# Side-chain swaps in a minibinder against a KANL3/Tex30 hydrolase-like protein

The target is a KANL3/Tex30 alpha/beta hydrolase-like domain-containing protein from Gammaproteobacteria.

Target sequence: MDSEFMETVADLFAQRGVKVIRFEFPYMQERRATGKKRPPDRAPKLLECFRSVIAQAVEEGEQLFIGGKSMGGRMATMLASEIDLPLTGCVCFGYPYHAPGKPEKVRNEHFEDASFPILILQGERDAFGTREEIAGYQEFDGVEHKWLVDGNHDLTPRKASGVTQEENLKNAVEMAVEWMKTRA

Starting binder: MSLLEHIKLVLRAKFGIEDDTKIRVKILKETKESYLLDVEVTDPEGNVKRAIIVMDKEYDDIIDGEL

This is the structural model for those sequences.
Amino acid sequence: MDSEFMETVADLFAQRGVKVIRFEFPYMQERRATGKKRPPDRAPKLLECFRSVIAQAVEEGEQLFIGGKSMGGRMATMLASEIDLPLTGCVCFGYPYHAPGKPEKVRNEHFEDASFPILILQGERDAFGTREEIAGYQEFDGVEHKWLVDGNHDLTPRKASGVTQEENLKNAVEMAVEWMKTRA
Amino acid sequence: MSLLEHIKLVLRAKFGIEDDTKIRVKILKETKESYLLDVEVTDPEGNVKRAIIVMDKEYDDIIDGEL
Repeated sequence: MDSEFMETVADLFAQRGVKVIRFEFPYMQERRATGKKRPPDRAPKLLECFRSVIAQAVEEGEQLFIGGKSMGGRMATMLASEIDLPLTGCVCFGYPYHAPGKPEKVRNEHFEDASFPILILQGERDAFGTREEIAGYQEFDGVEHKWLVDGNHDLTPRKASGVTQEENLKNAVEMAVEWMKTRA
Repeated sequence: MSLLEHIKLVLRAKFGIEDDTKIRVKILKETKESYLLDVEVTDPEGNVKRAIIVMDKEYDDIIDGEL
């Protein structure tokens, strides 16, 4: 699911002249090698993985944005509170503000310490954080939301909306590219 | 809310499962950090999908498996 989503997003970015470098977390590499499922690594190890991949990519010397979908995007935003990396900004597709059914446990405290701008591309009906819920949250300098019509966690709208997931994904990437240009 | 009700809400949100689709969940194994789930989804027409899913307890997110 997430890999198909990110393949589509990477293709849309490429059509707009943005190179996307994708990577696989260590627990997925181990599962592929052994065929045995295991729990994913914890946040510090996931952040270390991001840091390692970023260090390898920095040699190109141009503007570097990081991002991801859902948990991967949240991990990218957590790197924004660490200022030792030469990053221009972060793009998150479907930020998981809270677990469905637990709206009181909001995961946004690290936004206060963000050292580079964050763009969140969020479906209006995302059960991990709806437009209505987020309108009531504290605002943070450098954190900006763009909304995808009637979208759920995968930016998929209901049929009655008159919009398709494909259209939402195209719009999301278009808005992300425009946002990236303003950071240049 | 019960644990199984919570797990079903997470599954519905993550996989876009509509309200008229039934979810049956069995916890096969629990560690300190995750659940290994046997999940069965039956749509209103009676079509069944079944998968082994790993759910993270800290992030309340699906970290392995597809429906």

Every structure and every effect on binding described here is a computer prediction, with nothing measured in the lab.

## Round 1: Ala13Ser + Gly16His

How does Ala13Ser + Gly16His look for binding? Poor: predicted binding deteriorates. The swaps put a hydroxyl in the binder's first helix and a ring on a nearby loop. The binder has no reliable placement on the target before or after, so contacts cannot explain the drop. The starting design remains the running best.

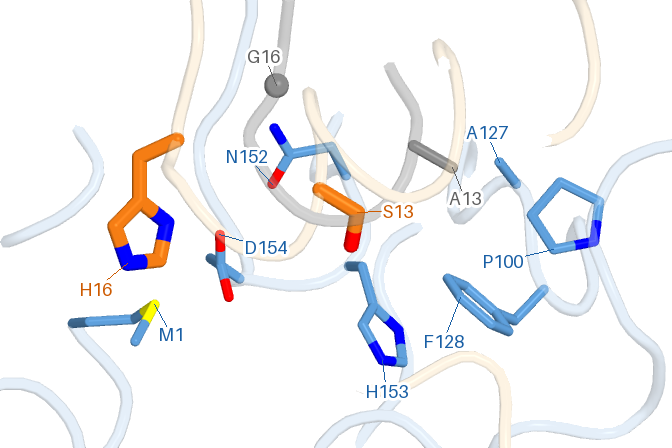
Ala13Ser + Gly16His, with old side chains in gray, new ones in orange and target residues, including Pro100, Phe128 and His153, in blue. Here and below, any dashes link polar atoms that lie close in one sampled model; some don't hold up in repeat predictions, and the text doesn't count them.

## Round 2: Tyr59Glu + Ile63Val

What does Tyr59Glu + Ile63Val do to predicted affinity? It raises it greatly, and the binder now settles into a definite position. Its loop residue Glu59 forms salt bridges with target Arg74 and Arg107, makes a backbone hydrogen bond to Arg107 and rests against Met71. Val63, on the fourth strand, touches target Pro40 and Met71 and makes a backbone hydrogen bond to Tyr27.

An acid between two arginines is a plausible anchor, although the pairing hides which swap matters more. Both carry forward.

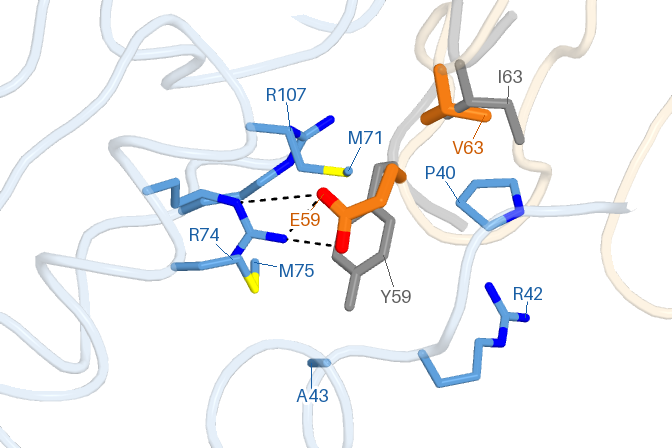
Tyr59Glu + Ile63Val with target Pro40, Met71, Arg74 and Arg107.

## Round 3: Glu59Trp + Val63Met + Asp64Glu

Is the binder weaker or stronger with Glu59Trp + Val63Met + Asp64Glu? Far weaker, in the prediction. It no longer docks convincingly, leaving no dependable counterpart to Glu59's salt bridges or Asp64's bridge to target Arg31. Bulky, neutral tryptophan probably suits the arginines poorly, but the other swaps may contribute. None is kept.

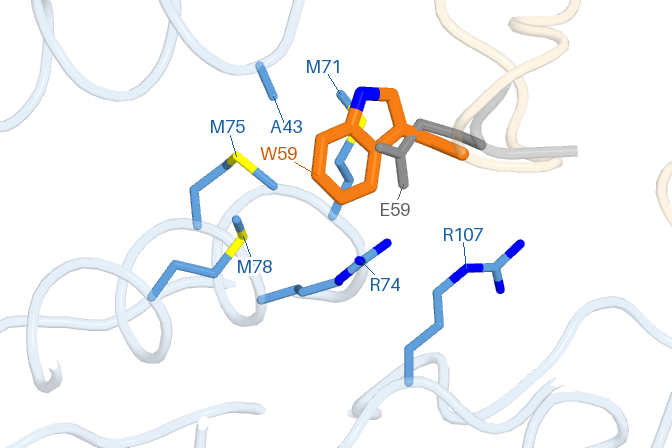
Glu59Trp with target Met71, Arg74 and Arg107.

## Round 4: Lys14Gly

Is Lys14Gly harmful or helpful? Harmful to modelled binding, apparently. In the first helix, Lys14 hydrogen-bonds to target Ser70 and lies against Phe128 and His153. Glycine only grazes those rings, and the binder shifts, drawing its His6 and Asp60 away from target Lys102. Losing the side chain likely leaves a gap and may loosen the helix. Lys14 stays.

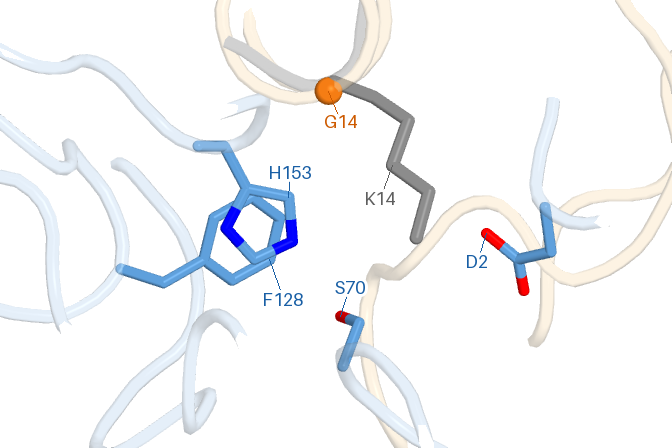
Lys14Gly with target Ser70, Phe128 and His153.

## Round 5: Asp61Glu

Can the Asp61Glu variant out-bind the running best? No, it is predicted to fall far short. On the fourth strand, Asp61 touches target Phe128. The longer glutamate instead reaches target Met71, Arg74 and Arg107, which binder Glu59 already engages. Glu59 loses its Met71 contact, and binder Val10 leaves target Pro100. The two acids may be competing for one site, so new salt bridges need not be a benefit. The swap is dropped.

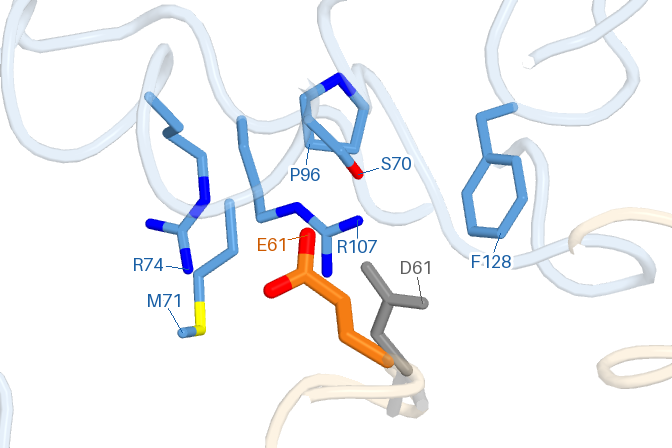
Asp61Glu with target Met71, Arg74, Arg107 and Phe128.

## Round 6: Ile52Val + Glu58Ile + Glu59Asp

Would Ile52Val + Glu58Ile + Glu59Asp be a gain or a loss for binding? A large computed loss. Position 52, on the third strand, keeps its contacts with target Lys37. In the loop, Ile58 touches target Arg42 but cannot form Glu58's salt bridge, while Asp59 still pairs with target Arg74 and Arg107.

Farther away, binder Ala13 and Lys14 lose hold of target Phe128, which may outweigh new polar contacts elsewhere. The running best stands.

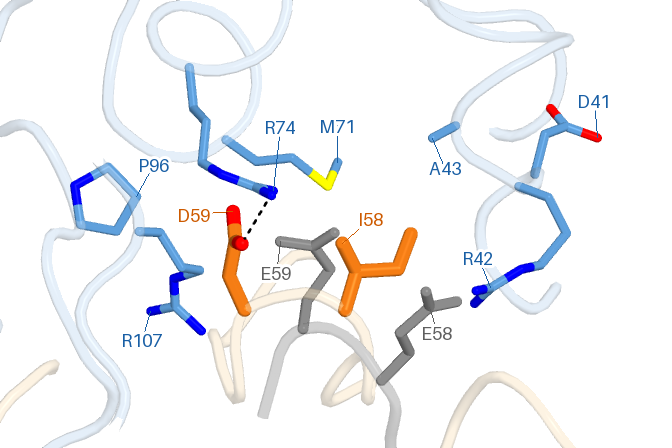
Glu58Ile + Glu59Asp with target Arg42, Arg74 and Arg107.

## Round 7: His6Phe

How does His6Phe look for binding? Promising: predicted binding improves. His6, in the first helix, leans on target Lys102. Phenylalanine keeps that contact and adds target Ala99, although binder Val10 slips off target Pro100. The greasier ring probably suits alanine's methyl group and lysine's hydrocarbon stem. Phe6 joins the running best.

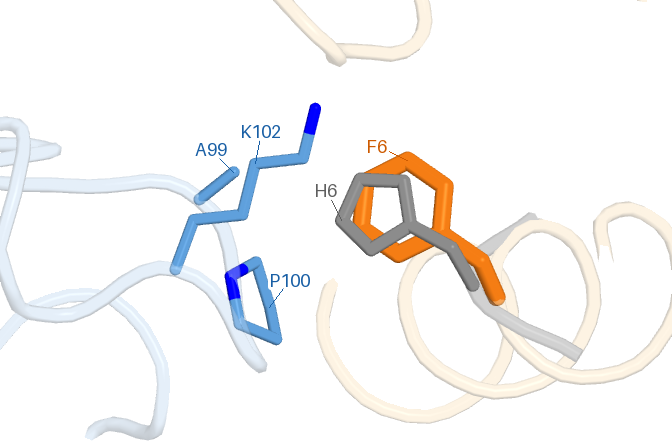
His6Phe with target Ala99, Pro100 and Lys102.

## Round 8: Leu9Met + Asp56Glu + Glu59Asn

What does Leu9Met + Asp56Glu + Glu59Asn do to expected affinity? It lowers it sharply. Met9 touches target Pro100 as leucine does, and position 56 gains a contact with target Pro40. Neutral Asn59 offers target Arg74 a hydrogen bond in place of a salt bridge. The binder also moves, and its Asp61 leaves target Phe128. The missing charge is a reasonable suspect, though it is not tested alone. All three swaps are discarded.

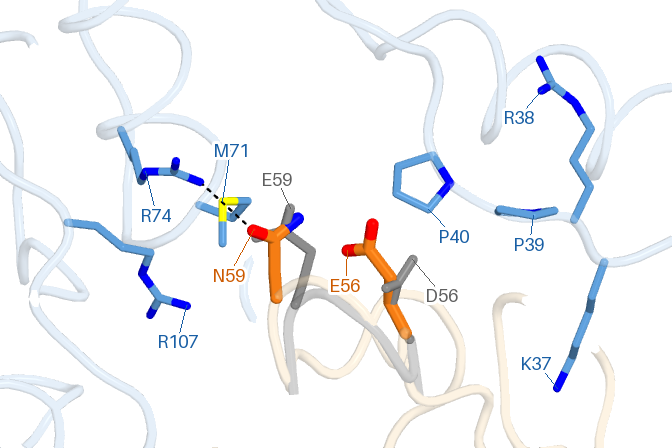
Asp56Glu + Glu59Asn with target Pro40, Met71, Arg74 and Arg107.

## Round 9: Glu33Lys + Glu59Ala + Asp64Glu

Weaker or stronger with Glu33Lys + Glu59Ala + Asp64Glu? Much weaker, as modelled. Loop residue Glu33 has no lasting target contact, whereas Lys33 brings a positive charge near target Arg42. Ala59 keeps the backbone hydrogen bond to target Arg107 but loses the bridge to Arg74. These costs seem to exceed any benefit from Glu64's new bridges to target Arg31 and Lys37. Nothing carries forward.

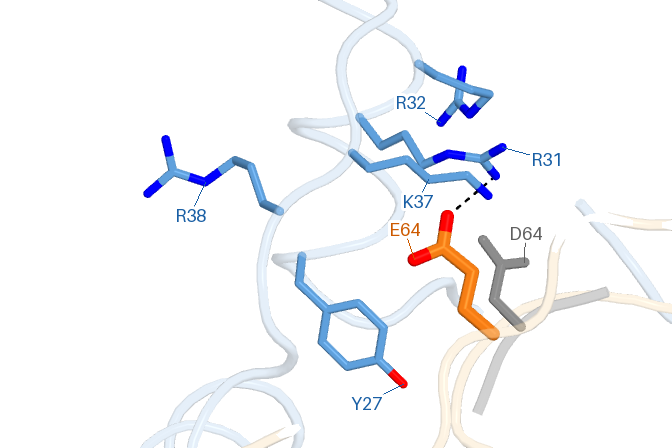
Asp64Glu with target Arg31 and Lys37.

## Round 10: Lys14Phe

Is Lys14Phe harmful or helpful? Neither, apparently: predicted binding is about the same. Phenylalanine gives up the hydrogen bond to target Ser70 and sits against Phe128 and His153. The binder shifts, so its Asp61 picks up Ser70 while its Asp60 loses contact with target Lys102. The trades may simply cancel, and the running best keeps Lys14.

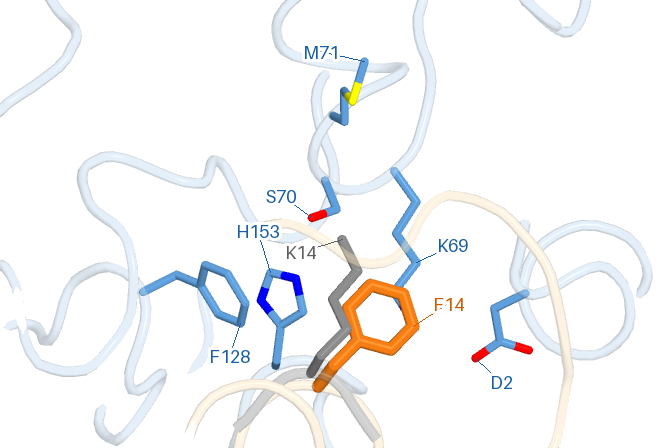
Lys14Phe with target Ser70, Phe128 and His153.

## Round 11: Lys14Phe + Asp61Met + Asp64Glu

Can Lys14Phe + Asp61Met + Asp64Glu out-bind the running best? Yes, it is predicted to. Phe14 again meets target Phe128 and His153. Where Asp61 touches only Phe128, Met61 also covers target Met71 and Pro96. Position 64 makes no consistent contact either way. Nearby, binder Glu58 gains a backbone hydrogen bond to target Arg107, and binder Asp60 gains a salt bridge to it.

Flexible, nonpolar methionine looks well matched to this hydrophobic patch. Still, Lys14Phe's tie on its own does not rule out a contribution in combination. All three swaps carry forward.

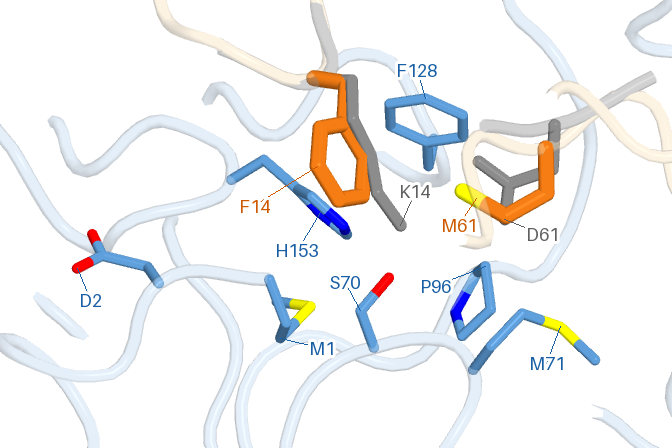
Lys14Phe + Asp61Met with target Met71, Pro96, Phe128 and His153.

## Round 12: Phe14Lys + Met61Phe

Would Phe14Lys + Met61Phe be a gain or a loss? A large loss in predicted binding. The restored Lys14 gives up the ring contacts and sits near target Lys69, another positive charge. Phe61 reaches the same residues as methionine, but neighboring binder Asp60 loses its contact with target Ala99 and its bridge to Arg107.

Since lysine and phenylalanine tie at position 14 in round 10, the rigid ring at 61 may fit poorly, perhaps compounded by charge repulsion. Neither swap is kept.

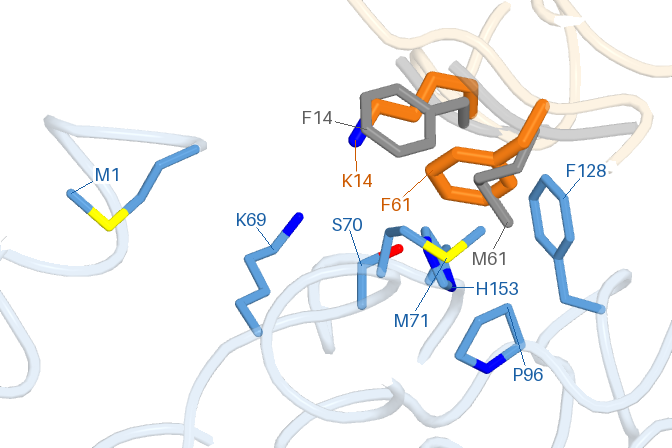
Phe14Lys + Met61Phe with target Lys69, Met71, Pro96 and Phe128.

## Round 13: Met1His + Leu9Asp + Asp56Glu

How does Met1His + Leu9Asp + Asp56Glu look for binding? Very poor: computed binding falls steeply. The binder's first residue loses only a glancing contact with target Gly101. Leu9 lies against target Pro100, which the short, charged Asp9 hardly reaches. On the third strand, Asp56 hydrogen-bonds to target Tyr27 and bridges to Arg31, and Glu56 does neither. Lost packing and lost polar contacts could both matter. The running best is unchanged.

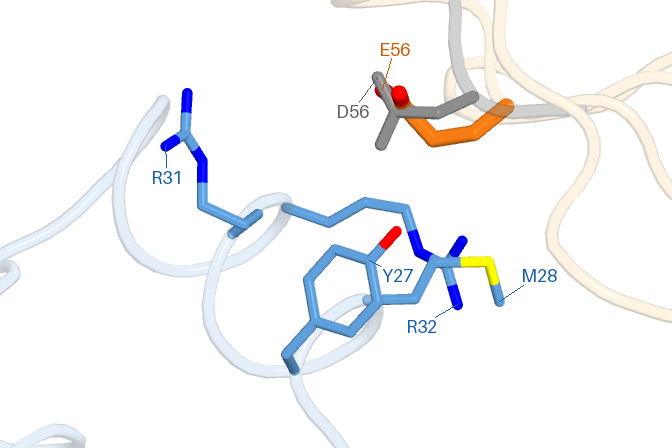
Asp56Glu with target Tyr27 and Arg31.

## Round 14: Asp60Ala

What does Asp60Ala do to predicted affinity? It lowers it greatly. On the fourth strand, Asp60 forms salt bridges with target Lys102 and Arg107 and nestles against Ala99. Alanine loses both bridges and merely brushes the surface, while binder Glu58 loses its backbone bond to Arg107. This single swap is good evidence for Asp60's importance, most likely through its charge. Asp60 stays.

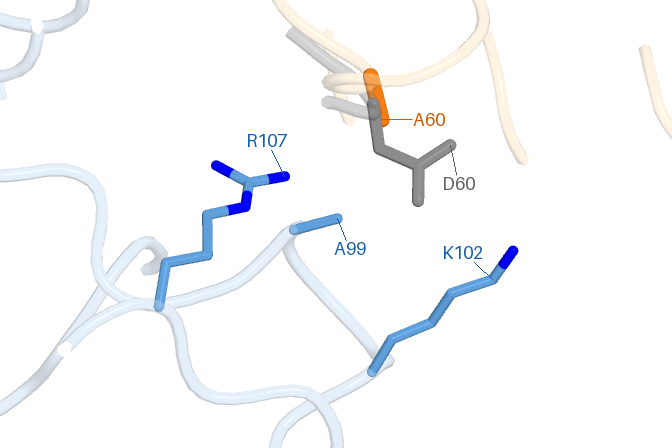
Asp60Ala with target Ala99, Lys102 and Arg107.

## Round 15: Ala13Val + Phe14Ile + Phe15Ala

Is the binder weaker or stronger with Ala13Val + Phe14Ile + Phe15Ala? Far weaker, by prediction. In the running best, Ala13 tucks against target Pro100 and Phe128, Phe14 meets target Phe128 and His153, and Phe15 has no regular partner on the target. The variant has no trustworthy placement, so new contacts offer no explanation. Valine and isoleucine branch near the backbone and may unsettle the helix, while removing Phe15's ring could disturb the binder's fold. The swaps are dropped.

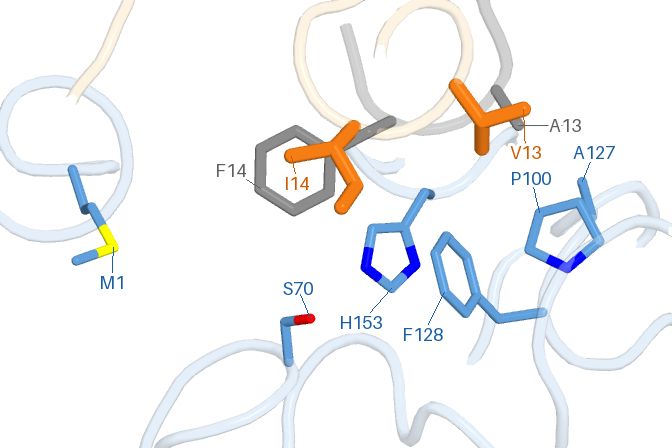
Ala13Val + Phe14Ile with target Pro100, Phe128 and His153.

## The final design

The overall best comes from round 11 and carries His6Phe + Lys14Phe + Tyr59Glu + Asp61Met + Ile63Val + Asp64Glu. Its interface is confidently modelled, and its predicted binding is far better than the starting design's.

Final binder: MSLLEFIKLVLRAFFGIEDDTKIRVKILKETKESYLLDVEVTDPEGNVKRAIIVMDKEEDMIVEGEL

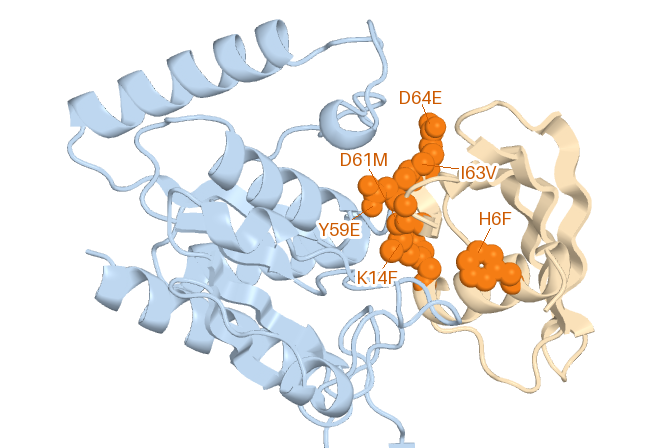
The final complex, with the target in pale blue, the binder in pale orange and side chains that differ from the start as orange spheres.

## What this target wants

The predictions favor well-placed acids facing the target's basic residues: binder Glu59 for Arg74 and Arg107, and binder Asp60 for Lys102 and Arg107. Every variant that replaces Glu59 fares much worse, even with aspartate, though each includes other swaps. Binder Asp56 adds links to target Tyr27 and Arg31.

They also favor nonpolar cover alongside those charges. The binder's first helix sets Phe6 against target Ala99 and Lys102, and Leu9, Val10 and a small Ala13 over target Pro100 and Phe128. Binder position 14 seems to need a sizeable side chain to reach Phe128, with phenylalanine and lysine tying when compared directly. At binder position 61, flexible methionine spans target Met71, Pro96 and Phe128.

The clearest things to avoid in the binder are glycine at 14, alanine at 60 and glutamate at 61. Combined swaps also caution against a ring at 61, a charge at 9, valine and isoleucine at 13 and 14, and lysines close to target Arg42 or Lys69.